# Minibinder design against a JAB domain-containing protein

Target, a JAB domain-containing protein: MKLIDTPIKLNFLKLITRLSLLNNCEICGLGVKNSLFFLKNIAPDKKTGFLVDPIDYFGIFNKSKIDFCFHSHPEGSCNPSSMDIEMSQNALIDFLIFSVRDKKFSLYNPVREETIYFSI

Starting binder: DKEERERAKRFLKFFLSQLLYQVEEKGLSVGTAIKIVKKLIKAVEEAGKMSPKLRKYAEEAIKMLKKLLEVLEKEFKKEPDDKGRFKFKKR

In silico complex, binder last:
Amino acid sequence: MKLIDTPIKLNFLKLITRLSLLNNCEICGLGVKNSLFFLKNIAPDKKTGFLVDPIDYFGIFNKSKIDFCFHSHPEGSCNPSSMDIEMSQNALIDFLIFSVRDKKFSLYNPVREETIYFSI
Amino acid sequence: DKEERERAKRFLKFFLSQLLYQVEEKGLSVGTAIKIVKKLIKAVEEAGKMSPKLRKYAEEAIKMLKKLLEVLEKEFKKEPDDKGRFKFKKR
């Protein structure tokens, strides 16, 4: 069995996978050093988009350095959209994207402007 | 001071990008966006009161959020397009 070569803890990836598979809608949240926060998606169309509740985001941002933002795509690939890239670059926060359809992750790094792809 | 301003800027850029995308492309109403921004202003104000360390950060964030609110309120007064959507000027 081969270990995943990713900077993100395997247990975080397993939790994101589990909750994404249990939901018809995009889930979203934040990774902070040793904690994973699943946050409310307040987008009007939660099946094809996400909007992190800004009060929840601010509460975590104010207290902690955020290591990554994550969200799921119930129907699409894990490729970062142009909007995902823009948000990641504006925040200087890695974006982790899970495709429920493909059972595959991507991780976009805004400093290197690179995307890696992987599965668990 | 300078670090606090940069933290406020990154937070607001993230939120602004996401919010405007939802209004322009995903059907979030301008009225709902205004309500969300107003609630966030209140939350940031409370955080600044609870922590003197965070007060200047909160003041900078509120200033930027009030400018966003002003833009949204101007757009709310405009008639929407034929599909009930609002468009912001490209910058």

All structures and binding outcomes here are computed predictions, not measurements.

## The second helix and its preceding loop

Design 1 applies p.Leu28Lys + p.Ile36Arg + p.Leu40Asn to the starting binder, the initial template. The original side chains cover target Pro44, Ile42, Pro54 and Ile55. Predicted affinity falls sharply, and no reliable binding mode emerges. Polar replacements probably suit this greasy patch poorly.

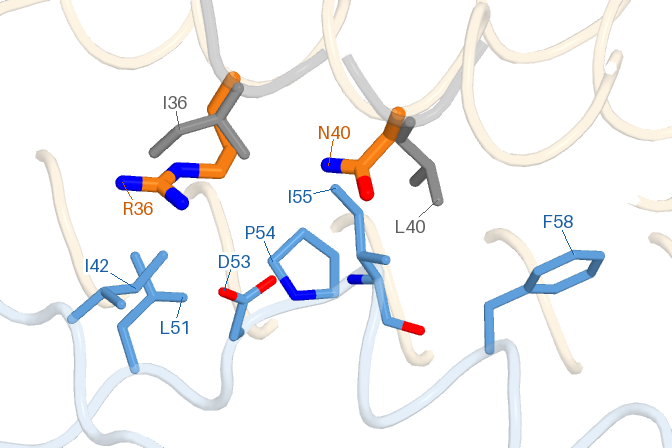
Mutations p.Ile36Arg + p.Leu40Asn overlaid on the earlier pose near target Ile42, Pro54 and Ile55, with old side chains gray, new ones orange and target residues blue. Dashes in these pictures mark polar contacts in a single prediction; a bond that most other predictions lack is treated as absent in the text.

## Along the first helix

Design 2 is p.Arg7Val + p.Arg10Tyr + p.Gln22Trp + p.Ile36Val. Binder Arg7 and Gln22 hydrogen-bond to the target backbone at Phe61 and Phe50 respectively, Arg10 grazes target Asn90 to Leu92, and Ile36 meets target Ile42 and Pro54. It is predicted to bind far worse. Trp22 spreads across the target loop, but binder Gln18 loses its bond to Phe50 and Val7 makes none, which may outweigh the added surface.

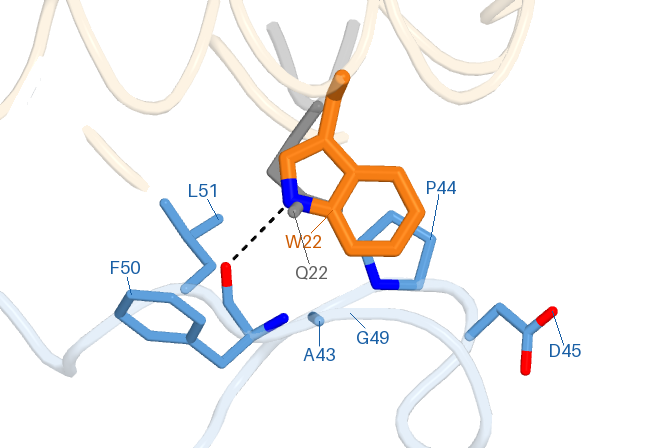
Mutation p.Gln22Trp beside target Pro44, Asp45 and Phe50.

Design 3 carries p.Phe11Trp + p.Ser17Glu + p.Leu54Met. Phe11 nestles among target Tyr57, Phe58 and Phe61, Ser17 bonds to target Asn90, and Leu54 touches target Asn62. The set is predicted to be very damaging. No dependable complex forms in the model, so crowding by the larger residues is only a guess.

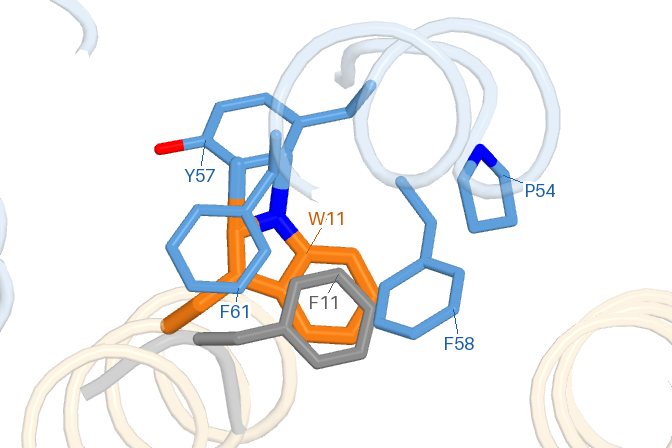
Mutation p.Phe11Trp among target Tyr57, Phe58 and Phe61.

Design 4 combines p.Arg10His + p.Phe15Leu + p.Gln22Asn + p.Met50Gln. Arg10 skims target Asn90 to Leu92, Phe15 rests on target Pro54, Gln22 engages target Phe50 and Leu51, and Met50 has no lasting partner. Predicted affinity rises, and this becomes the template. His10 bonds to the backbone of target Asn90 and lies against Ala91 and Leu92, while binder Leu15 and Asn22 preserve their predecessors' contacts. The snugger fit of histidine may contribute, though it is not tested alone.

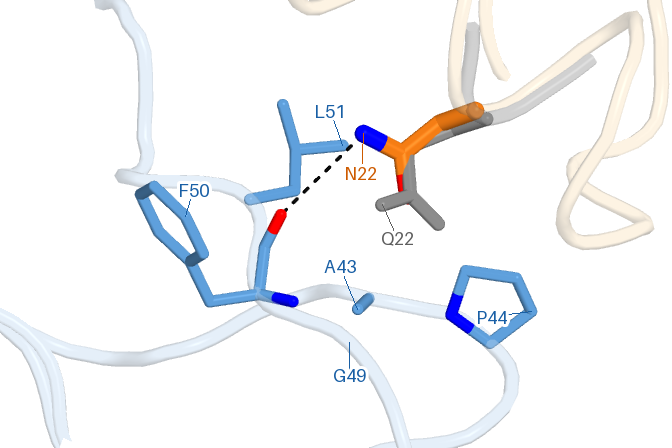
Mutation p.Gln22Asn beside target Phe50 and Leu51.

Design 5 introduces p.Lys13Arg + p.Gln18Asn + p.Ala47Val. Lys13 touches target Asn90, Ala47 touches target Phe58, and Gln18 meets target Leu51 while bonding to the Val52 backbone. It is predicted to bind better and is carried forward. Arg13 and Val47 keep the same partners, while Asn18 bonds to the target backbone at both Phe50 and Val52 and reaches Met87. The shorter amide plausibly fits this stretch of backbone more closely.

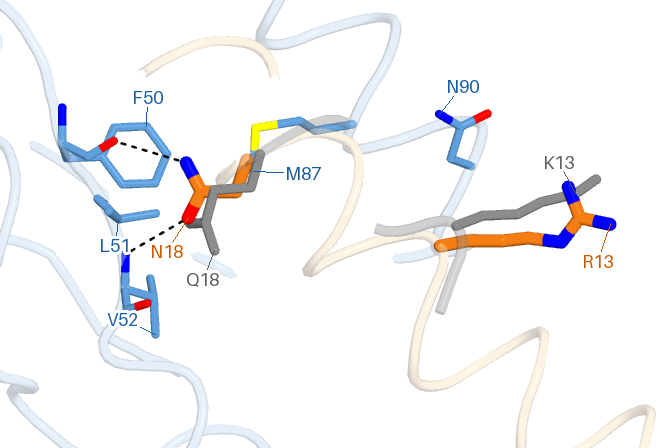
Mutations p.Gln18Asn + p.Lys13Arg with target Phe50, Val52 and Asn90.

Design 6 is p.His10Trp + p.Tyr21Ala + p.Val44Glu. His10 now touches target Phe61 and bonds to the Ala91 backbone, Tyr21 covers target Met83, and Val44 meets target Phe58. Predicted affinity is much lower. Trp10 makes contact without a hydrogen bond, Glu44 bonds to target Tyr57, and binder Phe11 loses target Phe58. A charge beside the aromatic patch and thinner cover on Met83 could both be costly.

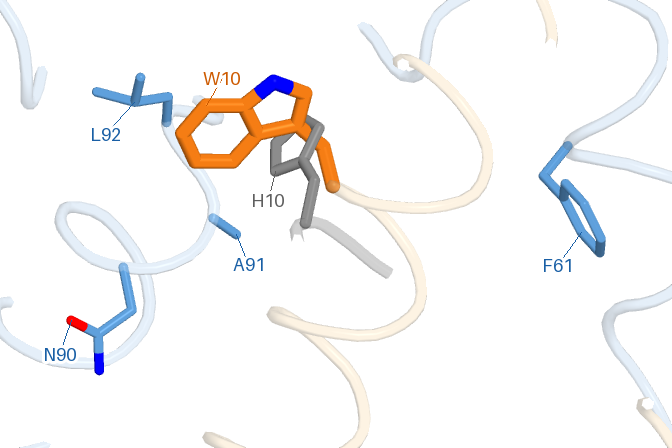
Mutation p.His10Trp near target Asn90, Ala91 and Leu92.

Design 7 makes p.Phe11Leu + p.Asn18Ile + p.Gly27Phe. Phe11 occupies the target's aromatic patch, Asn18 holds its backbone, and Gly27 brushes its Pro44. Predicted binding is far weaker, with no credible placement of the binder. Isoleucine cannot form the amide's hydrogen bonds, one possible cause.

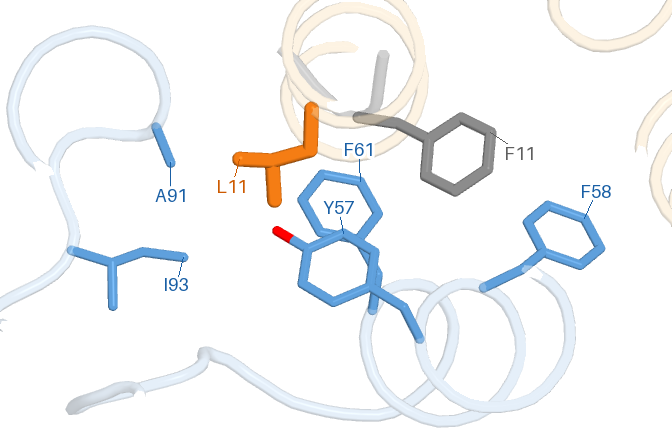
Mutation p.Phe11Leu overlaid on the earlier pose, by target Tyr57, Phe58 and Phe61.

## The flank of the second helix

Design 8 brings p.Thr32Gln + p.Glu46Met, at positions lacking any persistent target contact. The pair is predicted to be advantageous and joins the template. Met46 settles on target Phe58, and Gln32 just reaches target Pro44. Binder Arg7 also switches its backbone bonding from target Asn62 to Phe61 and Ser64. Methionine likely suits an aromatic neighbour better than glutamate does.

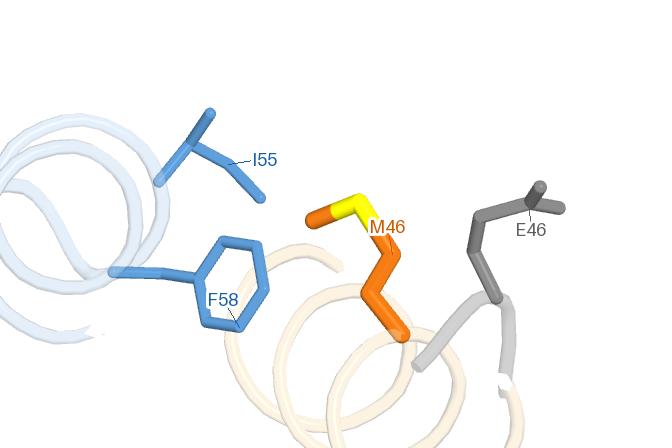
Mutation p.Glu46Met by target Ile55 and Phe58, with the old binder overlaid on the new pose.

Design 9 tests p.Leu19Phe + p.Ile36Met. Leu19 lightly touches target Leu51, and Ile36 sits on target Pro54. The pair is predicted to be tolerated, with essentially no change, so the template stays. Met36 adds target Ile42 and Leu51, while Phe19 remains peripheral. Binder Lys39 loses target Ile55, perhaps offsetting any gain.

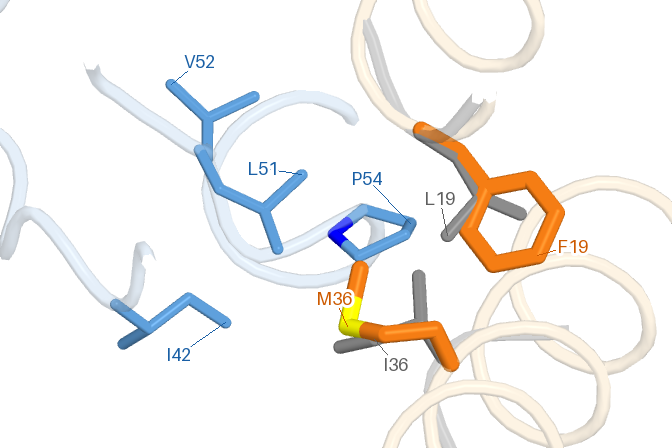
Mutations p.Ile36Met + p.Leu19Phe near target Ile42, Leu51 and Pro54.

## The centre of the interface

Design 10 is p.His10Met + p.Asn18Gln + p.Leu40Ala. His10 bonds to the target backbone at Asn90, Asn18 does so at Phe50 and Val52, and Leu40 touches target Pro54. Predicted affinity drops steeply. Met10 shifts to target Phe61, Gln18 keeps only the Val52 bond, and Ala40 still reaches Pro54. Lost backbone bonds are a likely part of the cost.

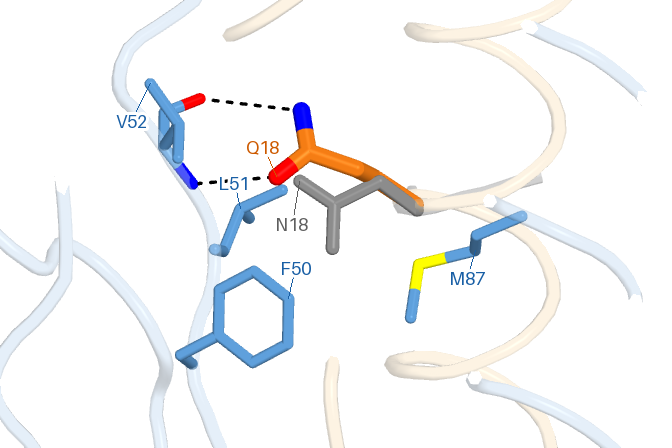
Mutation p.Asn18Gln beside target Phe50, Leu51 and Val52.

Design 11 pairs p.Phe11Asn + p.Gln32Ile. Phe11 contacts target Tyr57, Phe58 and Phe61, whereas Gln32 only grazes target Pro44. It is predicted to bind much worse. Asn11 bonds to target Tyr57, but both it and binder Met46 are out of contact with Phe58, and Ile32 finds no partner. A small polar group probably cannot replace a ring here.

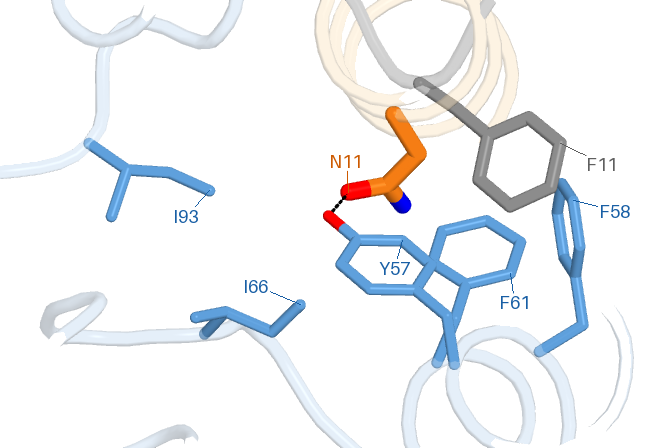
Mutation p.Phe11Asn among target Tyr57, Phe58 and Phe61.

## The target loop around Pro44 and Leu51

Design 12 carries p.Asp1Ser + p.Leu28Met. Asp1 has no regular partner, and Leu28 lies against target Pro44 and Leu51. Predicted affinity is lower. Ser1 stays free and Met28 keeps the same neighbours, so local contacts do not explain the result. Farther away, binder His10 loses its bond to target Asn90.

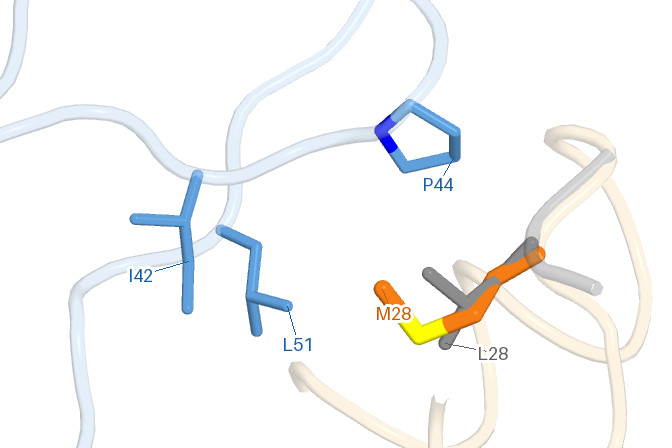
Mutation p.Leu28Met near target Ile42, Pro44 and Leu51.

Design 13 combines p.Asn18Phe + p.Leu28Met + p.Ala43Phe + p.Met46Trp. Asn18 and Leu28 hold the target loop, Ala43 touches target Pro54, and Met46 covers target Phe58. The combination is predicted to be severely damaging, leaving the bound arrangement uncertain. Added bulk and removal of the amide are both plausible causes.

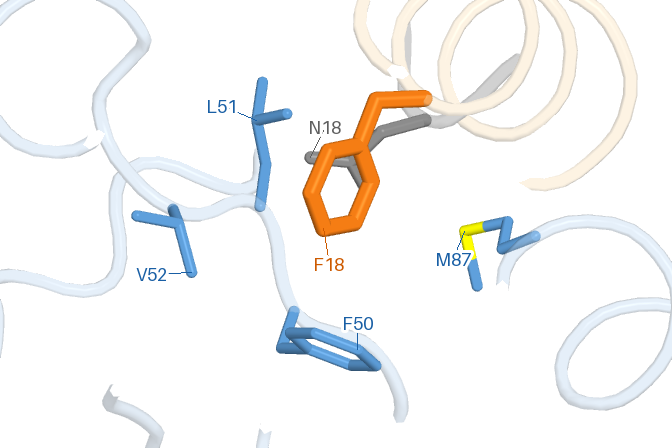
Mutation p.Asn18Phe with target Phe50, Val52 and Met87.

## The charged rim

Design 14 introduces p.Arg7Thr + p.Lys42Asn + p.Lys90His. Arg7 bonds to the target backbone at Phe61 and Ser64, Lys42 touches target Ile55, and Lys90 forms a salt bridge with target Glu86. Predicted affinity falls a long way. Thr7 still touches Phe61, but the other interactions vanish, suggesting that the replacements lack the needed reach or charge.

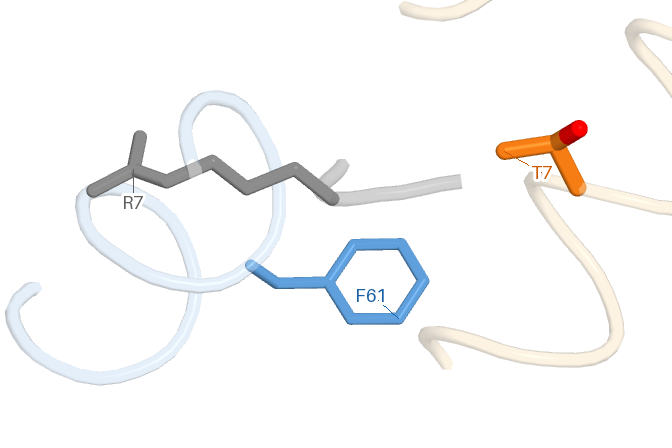
Mutation p.Arg7Thr by target Phe61, with the old binder overlaid on the new pose.

Design 15 is p.Arg13Leu + p.Ile36Tyr + p.Lys39Tyr. Arg13 meets target Asn90, Ile36 meets target Pro54, and Lys39 pairs with target Asp53 while lying along Pro54 and Ile55. It is predicted to bind far worse. Leu13 keeps its partner and Tyr36 adds target Leu51, but Tyr39 retains only Pro54. Losing the salt bridge may matter.

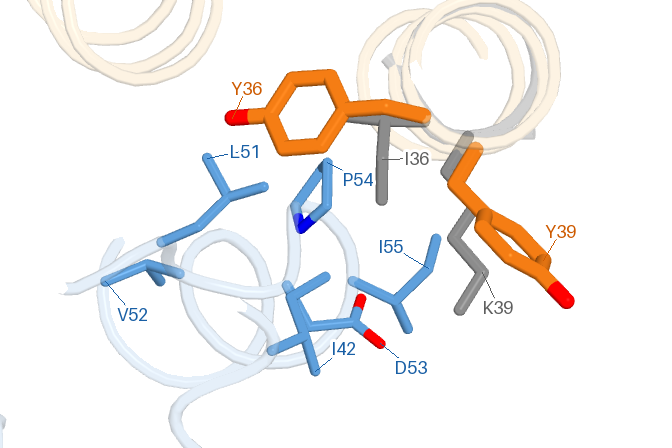
Mutations p.Ile36Tyr + p.Lys39Tyr near target Leu51, Asp53 and Pro54.

Design 16 makes p.Arg7Tyr + p.Tyr21Phe + p.Lys39Val + p.Ala43Val. The old residues engage, in order, target Phe61 and Ser64, Met83, Asp53 to Ile55, and Pro54. Predicted affinity is far lower. Tyr7 bonds to the backbone of target Ile66, Phe21 stays on target Met83, and Val43 adds target Ile55 and Phe58. The salt bridges to target Asp53 and Glu86 both disappear, and the extra nonpolar contact apparently does not compensate.

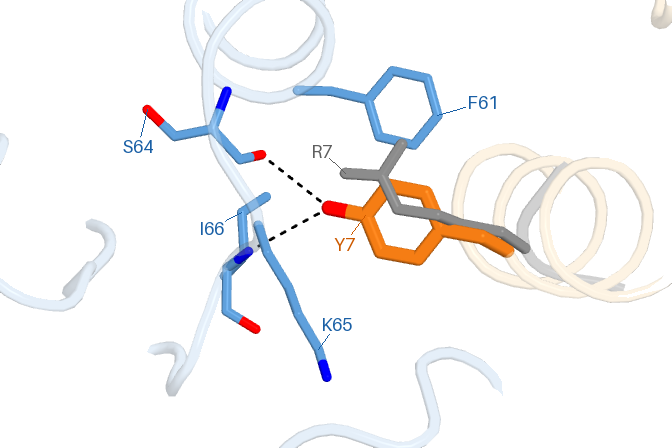
Mutation p.Arg7Tyr beside target Phe61, Lys65 and Ile66.

## The whole interface

The best binder is design 8, which also carries the mutations of designs 4 and 5. It is predicted to bind far better than the start, with a confidently modelled interface.

Final binder: DKEERERAKHFLRFLLSNLLYNVEEKGLSVGQAIKIVKKLIKAVEMVGKQSPKLRKYAEEAIKMLKKLLEVLEKEFKKEPDDKGRFKFKKR

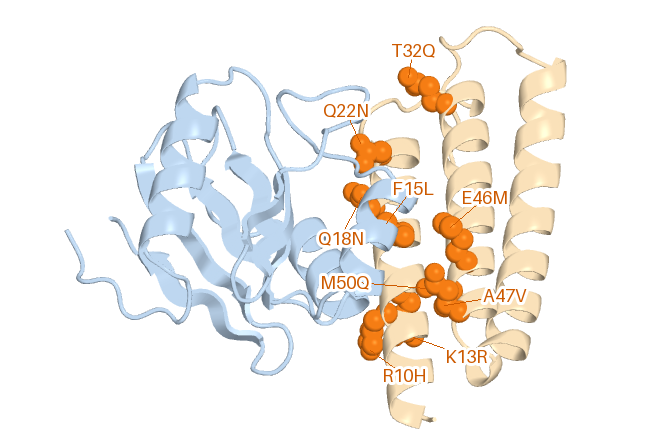
The final complex, with the target pale blue, the binder pale orange and side chains that differ from the start as orange spheres.

Because mutations always come in groups, preferences at single positions are inferences. On the binder's first helix, the predictions favor Phe11 against target Tyr57, Phe58 and Phe61, next to the never-varied binder Phe14. They also favor compact hydrogen-bonding residues facing the target backbone: Asn18 and Asn22 toward the Phe50 to Val52 stretch, and His10 toward Asn90.

Beyond that helix, they favor moderately sized nonpolar side chains: Leu28 on target Pro44 and Leu51, Ile36 (or methionine) and Leu40 on target Pro54, and Met46 and Val47 on target Phe58. At the rim, long basic residues fare best, with Arg7 reaching the target backbone and Lys39 and Lys90 pairing with target Asp53 and Glu86.

The predictions argue against replacing binder Phe11, putting nonpolar residues at position 18 or large rings at 10 and 22, making the hydrophobic patches polar, and trading backbone bonds or salt bridges for more contact surface.